# Recognition of a rubrerythrin subfamily protein by a nanobody

The starting design is a nanobody (VHH) that lies across a largely helical face of its target, a rubrerythrin subfamily protein from Gammaproteobacteria. All structures and binding effects described here are computed predictions, not experimental findings.

Target sequence: MSNQQLGDFLAHSVELESEARERYLELAQAMIAHHNTDVAGFFNRMAEESRLHLEEVAEIAQDIELPGLKAWEFGWPEEESPEAVSYEAVHYRMSLRQAMLLALENERAAEKFYRSFADASSDGETRHLAAQFSAEEASHAAQLEKMLGKLPPDREHHLEEDDQPHMPE

Starting nanobody: QVQLQESGGGLVQAGGSLRLSCAASGTKRVIRLMGWYRQAPGKQREWVAGISRDGVAVYADFVKGRFTISRDNAKNTVFLQMNSLKPEDTAVYYCNRPGDELGSGSSPWGKGTQVTVSS

Predicted complex (target, then binder):
């Protein structure tokens, strides 16, 4: 029985979901400070989704001692942590469509990460848990794609933002 | 103390169907990740299917297409609909759950429910 592979998987899952939650909360606060309340609300909902995933991981890991991995000990794919790449397009006046596209990119990166972990794992329990988490991220991505298809298009002069000044308080 | 009870097993002819149930009691919280497992005589216990709290299902390759996992969160119950049963599906079937809410421990395996498929 390879408790090490399962422990490593769960430690990566905790870090991935925890960083995602922290980033979404930071984005939500920044949007509030610039009066972008619709997008702030969306990011708060995304943070809540990450919190729910953390609860799931904690439930699975209750009797498992997780390794205390340092940042350089995580086995991310050859790129940075999935969440780091996802935030390059942030700007304080972003539309809801732009925020959903950012979140979709994060969901797809998470799906790929979990799939890769499943494919690389020799432990059966780790493989099916990683496959389950990958499927959950894929379902979230599909839901975001559906929501994006229902959004009205962005205004043609979005860069000028004629609605209201977005000034910090 | 969360308790899990498997039911719905029995004797059925090849090609038949059974619906297994896994009822959780001792909590009002929705159980997160649930799975079905089986153990045939002389074999290791193997994973059959899993389902998330939101209903996202994943299946082992050997049962995909014949079995469907589902859940009723209002009753904290998970189901395994087993169609087109084959003699090689004969096994004791178990469910295993996460605890009653975040922070609860794993549960021990229950007694399971026997599924016997005759030729």
């Amino acid at each position: 029985m390879s408790n090490q592979q399962l422990g490593d998987f769960l430690a990566h899952s905790v870090e991935l979901e925890s960083e995602a939650r922290e980033r979404y909360l930071e984005l939500a606060q920044a949007m509030i400070a610039h009066h972008n309340t619709d997008v702030a609300g969306f990011f708060n909902r995304m943070a809540e989704e990450s919190r729910l995933h953390l609860e799931e991981v904690a439930e699975i890991a209750q009797d498992i001692e997780l390794p205390g991995l340092k940042a350089w000990e995580f086995g991310w794919p050859e790129e940075e942590s999935p969440e780091a790449v996802s935030y390059e397009a942030v700007h304080y006046r972003m539309s809801l469509r732009q925020a959903m596209l950012l979140a979709l990119e994060n969901e797809r990166a998470a799906e790929k990460f979990y799939r890769s972990f499943a494919d690389a794992s020799s432990d059966g329990e780790t493989r099916h848990l990683a496959a389950q988490f990958s499927a959950e991220e894929a379902s979230h991505a599909a839901q975001l794609e559906k929501m994006l298809g229902k959004l009205p298009p962005d205004r043609e002069h979005h860069l000028e933002e004629d609605d209201q000044p977005h000034m910090p308080e | 103390q969360v308790q899990l009870q498997e039911s719905g097993g029995g004797l059925v002819q090849a090609g038949g169907s059974l619906r297994l149930s896994c009822a959780a009691s001792g909590t009002k919280r929705v159980i997160r990740l649930m799975g079905w497992y089986r153990q045939a005589p002389g074999k290791q216990r193997e994973w059959v299917a899993g389902i998330s709290r939101d209903g996202v299902a994943v299946y082992a390759d050997f049962v995909k297409g014949r079995f469907t996992i589902s859940r009723d969160n209002a009753k904290n119950t998970v189901f395994l609909q087993m169609n087109s049963l084959k003699p090689e599906d004969t096994a004791v079937y178990y469910c295993n759950r996460p605890g009653d809410e975040l922070g609860s421990g794993s549960s021990p395996w229950g007694k399971g429910t026997q599924v016997t498929v005759s030729s």

Numbering runs sequentially along each chain, without an antibody scheme. In the binder's CDR1 loop, Arg32 forms a salt bridge with target Glu55, and Leu33 rests against target Gln132. In CDR2, Ser52, Val56 and Val58 cover the target helix from Ala131 to Glu136. Framework Trp47 meets target His128, and Ser106 in CDR3 hydrogen-bonds to target Asp63. Below, residues belong to the binder unless marked as the target's.

## 1. Position 100

Alanine in place of Asp100 ranks better than the start. This CDR3 aspartate has no lasting partner, and alanine only grazes target Glu125, so the benefit may come from removing negative charge near an acidic surface. Leu33 also gains contact with target Glu56. This variant becomes the current lead.

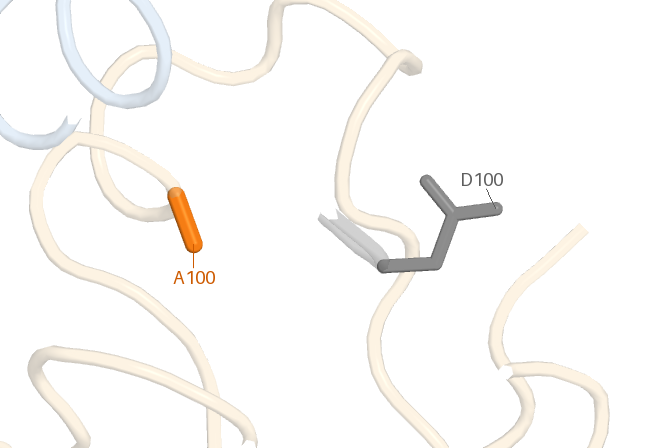
Alanine (orange) in place of Asp100 (gray, overlaid on the new pose), with no target residue, blue in other close-ups, near enough to draw. Throughout, dashed lines are the polar contacts of just the one model drawn; a bond that most other predictions lack is treated as absent in the text.

## 2. Position 103

Lysine in place of Gly103 leaves the ranking about level. Unlike glycine, it hydrogen-bonds to the backbone of target Ile60, but Ser106 loses its packing against target Gln62, perhaps offsetting the gain. The change is not kept.

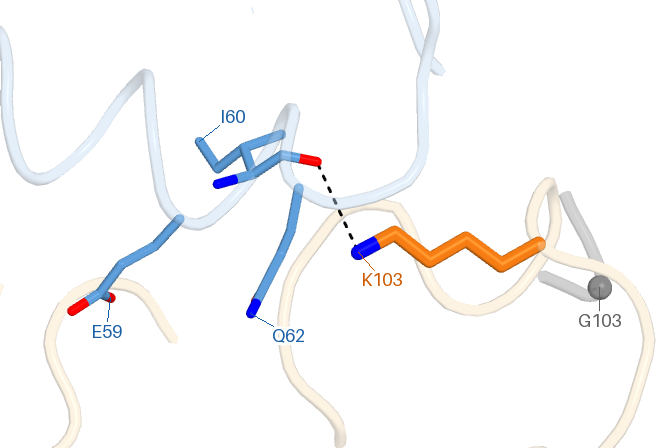
Lysine in place of Gly103, with target Glu59, Ile60 and Gln62.

## 3. Positions 33, 52 and 98

Isoleucine in place of each of Leu33, Ser52 and Pro98 ranks far worse. In the current lead, Leu33 touches target Glu56 and Gln132, Ser52 touches target Glu136, and Pro98 sits on target Ile60 and Leu129. Isoleucine branches close to the backbone and may fit these sites poorly, but the variant yields no reliable pose, and no single change can be blamed.

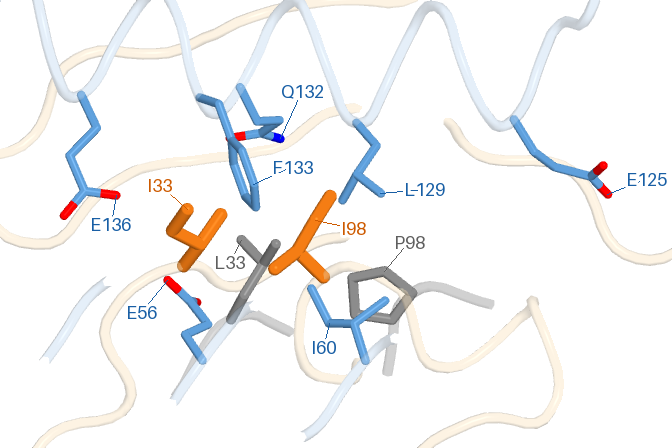
Isoleucine in place of Leu33 and Pro98, with target residues including Glu56, Ile60, Leu129 and Gln132.

## 4. Positions 53, 99 and 101

Serine in place of Arg53, phenylalanine in place of Gly99 and arginine in place of Glu101 are together predicted to be very harmful. Beforehand, Arg53 brushes target Leu52, and the Gly99 backbone hydrogen-bonds to target Glu125. Glu101 lies near that same acid, so reversing its charge looks reasonable, but the modelled complex is too uncertain to explain the result.

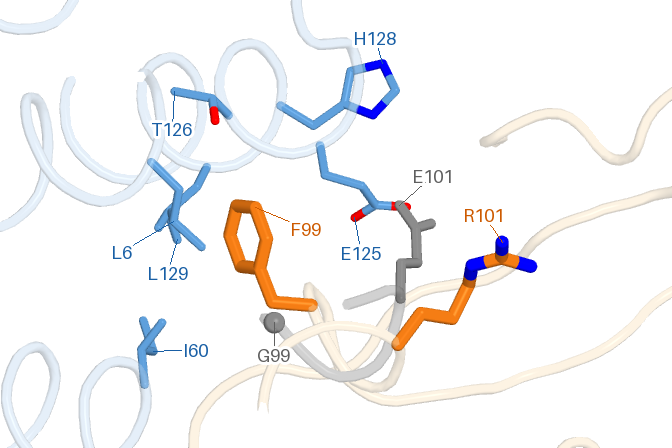
Phenylalanine in place of Gly99 and arginine in place of Glu101, with target residues including Leu6, Glu125 and Leu129.

## 5. Position 99

Phenylalanine in place of Gly99, on its own, is inferior by the score. The ring lies against target Leu6, Glu125 and Leu129, but the backbone hydrogen bond to target Glu125 disappears, as does the salt bridge from Arg29 to target Glu55. The added packing apparently fails to repay these polar losses.

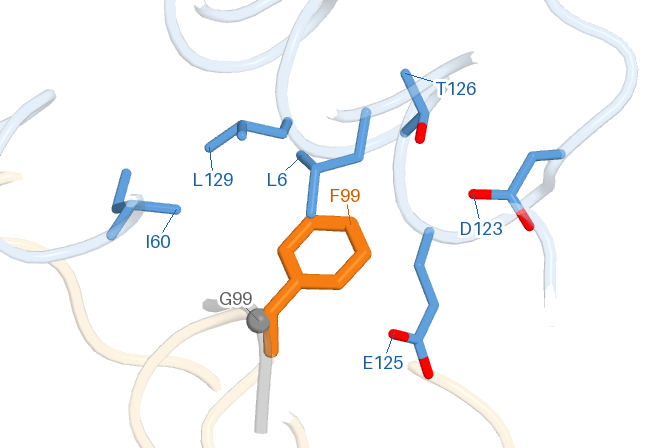
Phenylalanine in place of Gly99, with target residues including Leu6, Glu125 and Leu129.

## 6. Position 52

Asparagine in place of Ser52 is predicted to be harmless, though no improvement. It keeps the packing against target Glu136 and adds a hydrogen bond, while Arg29 loses its bridge to target Glu55 and Ser106 its contact with target Gln62. The current lead stands.

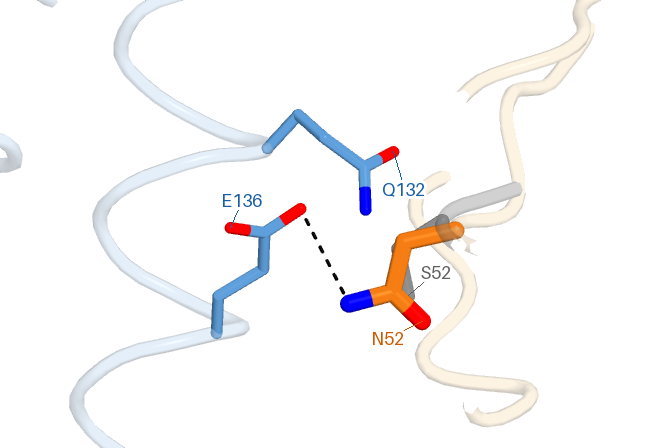
Asparagine in place of Ser52, with target Gln132 and Glu136.

## 7. Position 105

With asparagine in place of Gly105, the ranking hardly moves. Glycine has no steady partner, and asparagine only skims target Asp63, which seems too little to matter. Glycine stays.

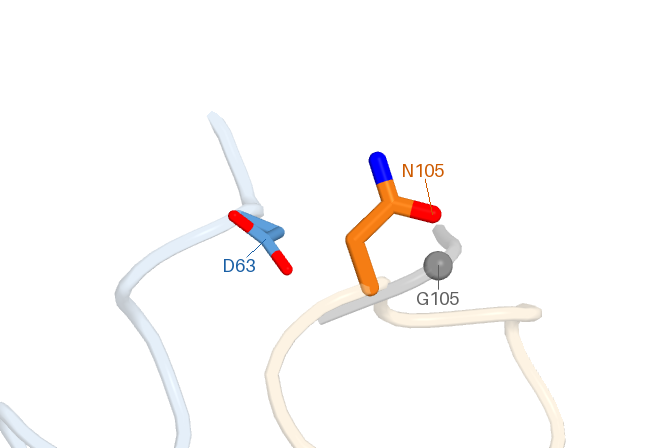
Asparagine in place of Gly105, with target Asp63.

## 8. Position 51

Histidine in place of Ile51 ranks far worse and gives no dependable pose. The isoleucine scarcely reaches target Gln132, so direct contacts do not explain the drop. This position commonly faces the nanobody core, where a polar ring could disturb the support for CDR2.

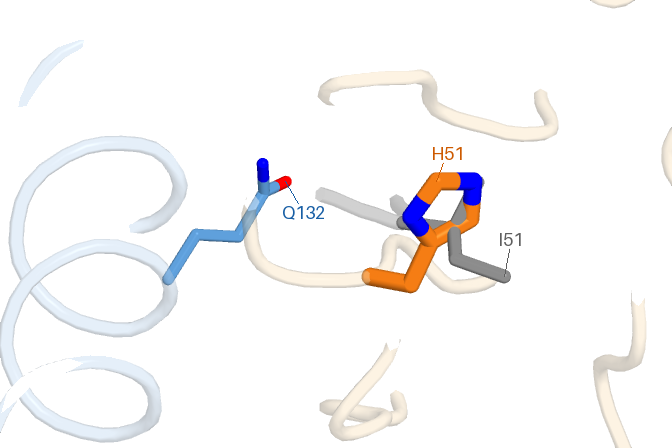
Histidine in place of Ile51, with target Gln132.

## 9. Positions 29, 33 and 101

A variant with aspartate in place of Arg29, valine in place of Leu33 and alanine in place of Glu101 ranks worse. Position 29 loses its salt bridge to target Glu55. The shorter valine only grazes target Glu56 and Gln132, and the backbone hydrogen bond to the former is gone. These CDR1 losses seem to outweigh gains at target Glu125, which sheds a like-charged neighbour and picks up Tyr37 and Leu102.

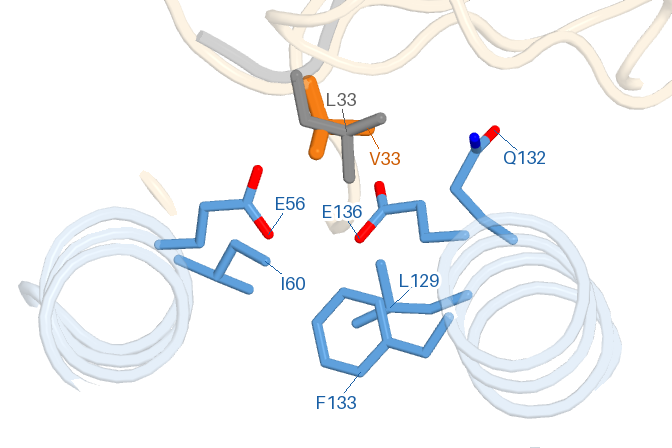
Valine in place of Leu33, with target residues including Glu56, Gln132 and Glu136.

## 10. Positions 99, 104 and 107

Phenylalanine in place of Gly99, lysine in place of Ser104 and isoleucine in place of Ser107 are jointly predicted to be harmful. Phe99 again trades the backbone bond to target Glu125 for packing. Lys104 holds target Asp63 through its backbone, and position 107 remains out of contact. Lost salt bridges, from Arg29 to target Glu55 and from Arg97 to target Glu59, may add to the cost.

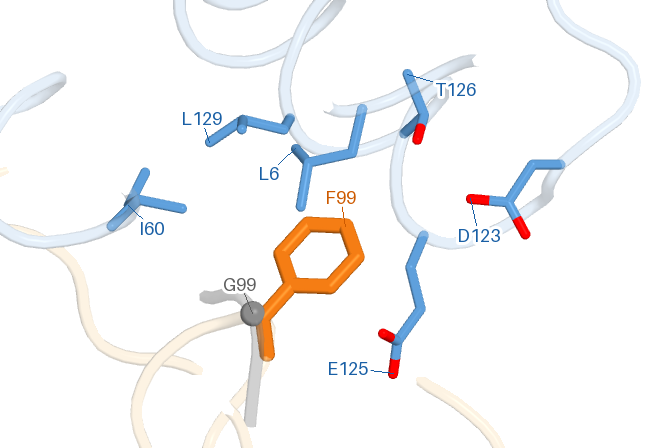
Phenylalanine in place of Gly99, with target residues including Leu6, Ile60 and Glu125.

## 11. Position 33

Isoleucine in place of Leu33 is roughly neutral by the score and is not adopted. It gives up target Glu56, retains target Gln132 and reaches target Phe133. A hydrophobic side chain of leucine's size thus seems acceptable, and this change alone does not account for variant 3.

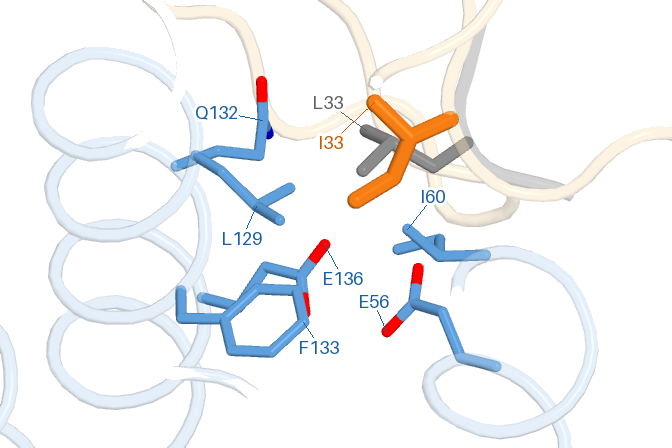
Isoleucine in place of Leu33, with target residues including Glu56, Gln132 and Phe133.

## 12. Positions 52, 105 and 106

Asparagine in place of both Ser52 and Gly105, with glycine in place of Ser106, ranks about the same as the current lead, which stays. Asn52 again hydrogen-bonds to target Glu136. Gly106, however, surrenders serine's hold on target Gln62 and Asp63, which Asn105 merely brushes, so the effects may cancel.

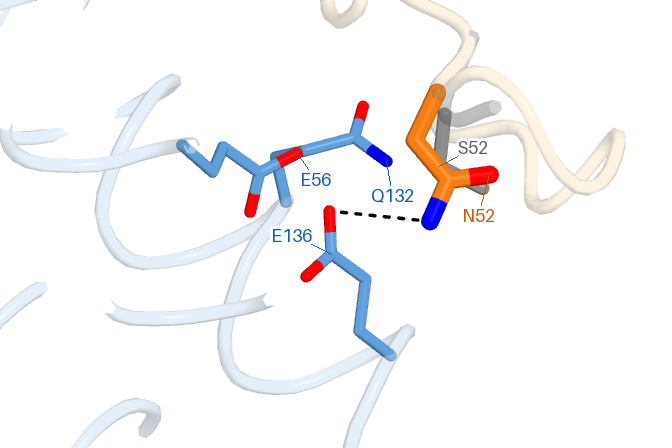
Asparagine in place of Ser52, with target Glu56, Gln132 and Glu136.

## 13. Positions 52, 99 and 103

The combination of asparagine in place of Ser52, phenylalanine in place of Gly99 and lysine in place of Gly103 is superior by the score and becomes the current lead. Asn52 adds its hydrogen bond to target Glu136. Phe99 nestles against target Leu6, Glu125, Thr126 and Leu129, this time preserving the backbone bond to target Glu125. Lys103 lies along target Ile64 and bonds to the backbone of target Glu59, Ile60 and Gln62, at a helix end where exposed carbonyls suit a positive charge.

Tyr37 also gains a hydrogen bond to target Glu125, although Arg29 and Arg97 lose their bridges to target Glu55 and Glu59, respectively. Singly, these changes are neutral or harmful by the score, which suggests cooperation. Perhaps the lysine positions CDR3 so that both the ring and the backbone of Phe99 fit.

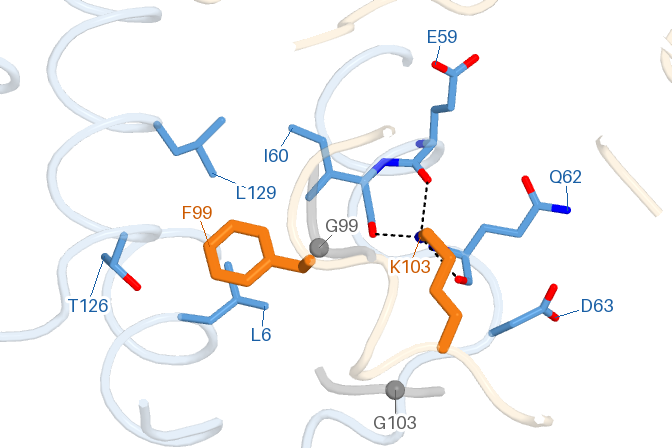
Phenylalanine in place of Gly99 and lysine in place of Gly103, with target residues including Leu6, Glu59, Ile60, Gln62 and Leu129.

## 14. Positions 29, 30 and 100

Lysine in place of Arg29, proline in place of Val30 and serine in place of Ala100 together rank worse. In the current lead, Arg29 pairs with target Glu59 and Val30 lightly touches it, whereas none of the new residues holds a contact. Phe99 also loses target Thr126 and its backbone bond to target Glu125. A new salt bridge from Arg53 to target Glu49 appears insufficient to compensate.

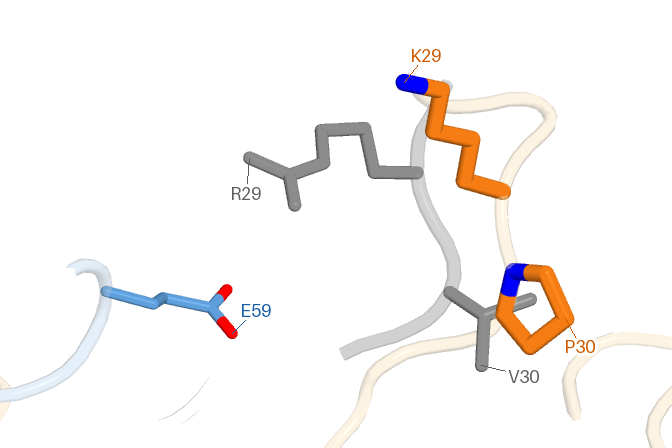
Lysine in place of Arg29 and proline in place of Val30, with target Glu59.

## 15. Positions 34, 53 and 105

Leucine in place of Met34, isoleucine in place of Arg53 and asparagine in place of Gly105 are predicted to be helpful as a set, and all pass into the current lead. Neither Leu34 nor Ile53 steadily touches the target. Asn105 now packs against and hydrogen-bonds to target Asp63, and the Leu33 backbone gains a bond to target Glu59. Asn105 is a plausible contributor, but it brings no gain in earlier variants and is not isolated here.

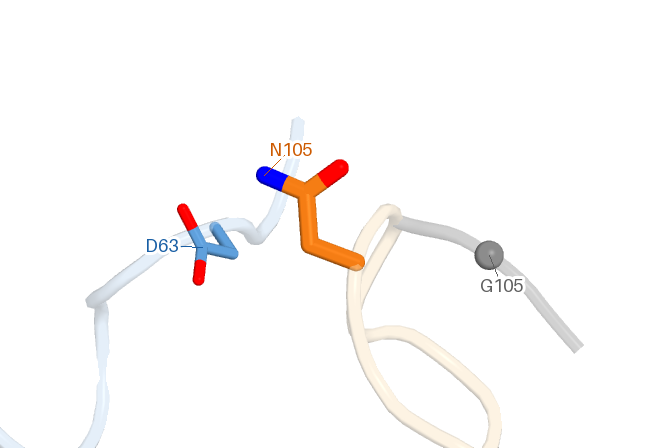
Asparagine in place of Gly105, beside target Asp63.

## 16. Positions 32, 102 and 104

With lysine in place of Arg32, glutamate in place of Leu102 and arginine in place of Ser104, the variant is far inferior by the score. Each original residue has a role: Arg32 grips target Glu55 and Glu59, Leu102 rests on target Asn3 and Ile64, and Ser104 bonds to the backbone of target Asp63. Putting a carboxylate at a packing site may be costly, but without a trustworthy pose the cause remains open.

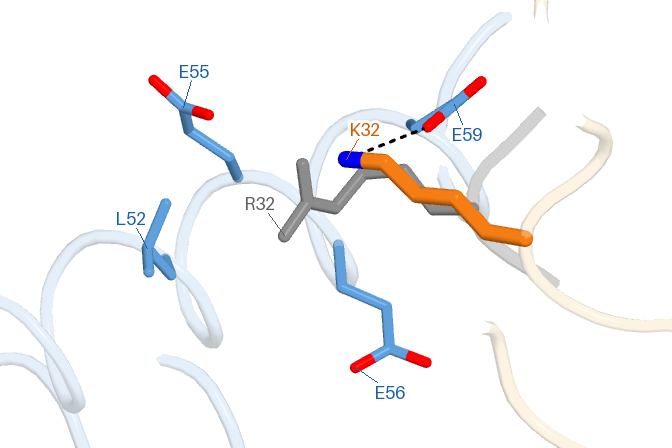
Lysine in place of Arg32, with target Leu52, Glu55, Glu56 and Glu59.

## The resulting design

Variant 15 is the best overall and ranks far better than the start, with a confidently predicted interface. It carries Leu34, Asn52, Ile53, Phe99, Ala100, Lys103 and Asn105.

Final nanobody: QVQLQESGGGLVQAGGSLRLSCAASGTKRVIRLLGWYRQAPGKQREWVAGINIDGVAVYADFVKGRFTISRDNAKNTVFLQMNSLKPEDTAVYYCNRPFAELKSNSSPWGKGTQVTVSS

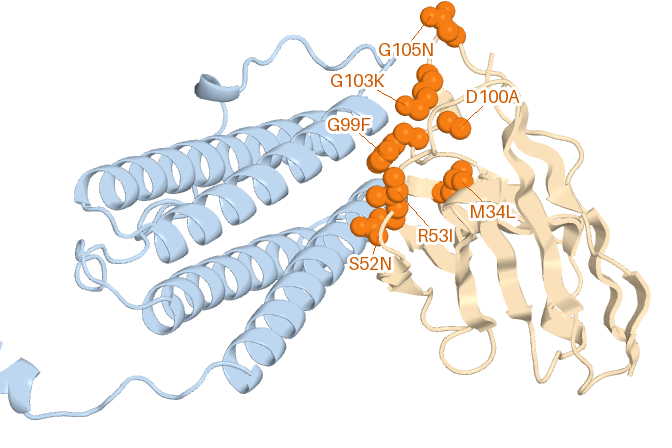
The final complex, with the target pale blue, the binder pale orange and side chains that differ from the start as orange spheres.

## What this target wants from a binder

The predictions favor a binder that spans both main helices of the site. Arginine at 32 complements target Glu55, while leucine or isoleucine at 33 packs against target Gln132. Tyr37, Trp47, Asn52, Val56 and Val58 supply hydrogen bonds and packing from target Glu125 to Glu136.

In CDR3, they favor alanine over aspartate at 100, nonpolar contacts from Pro98 and Leu102, and hydrogen bonds from Ser104 and Asn105 to target Asp63. Phenylalanine at 99, against target Leu6 and Leu129, is favored only in company with Lys103 and Asn52, and with its backbone bond to target Glu125 intact.

They disfavor histidine at 51, combinations that strip CDR1 of its contacts with the target's glutamates, and the joint replacement of established contact residues at 33, 52 and 98 or at 32, 102 and 104. Because some changes rank better only together, a well-placed contact that brings no predicted gain alone deserves another test in combination.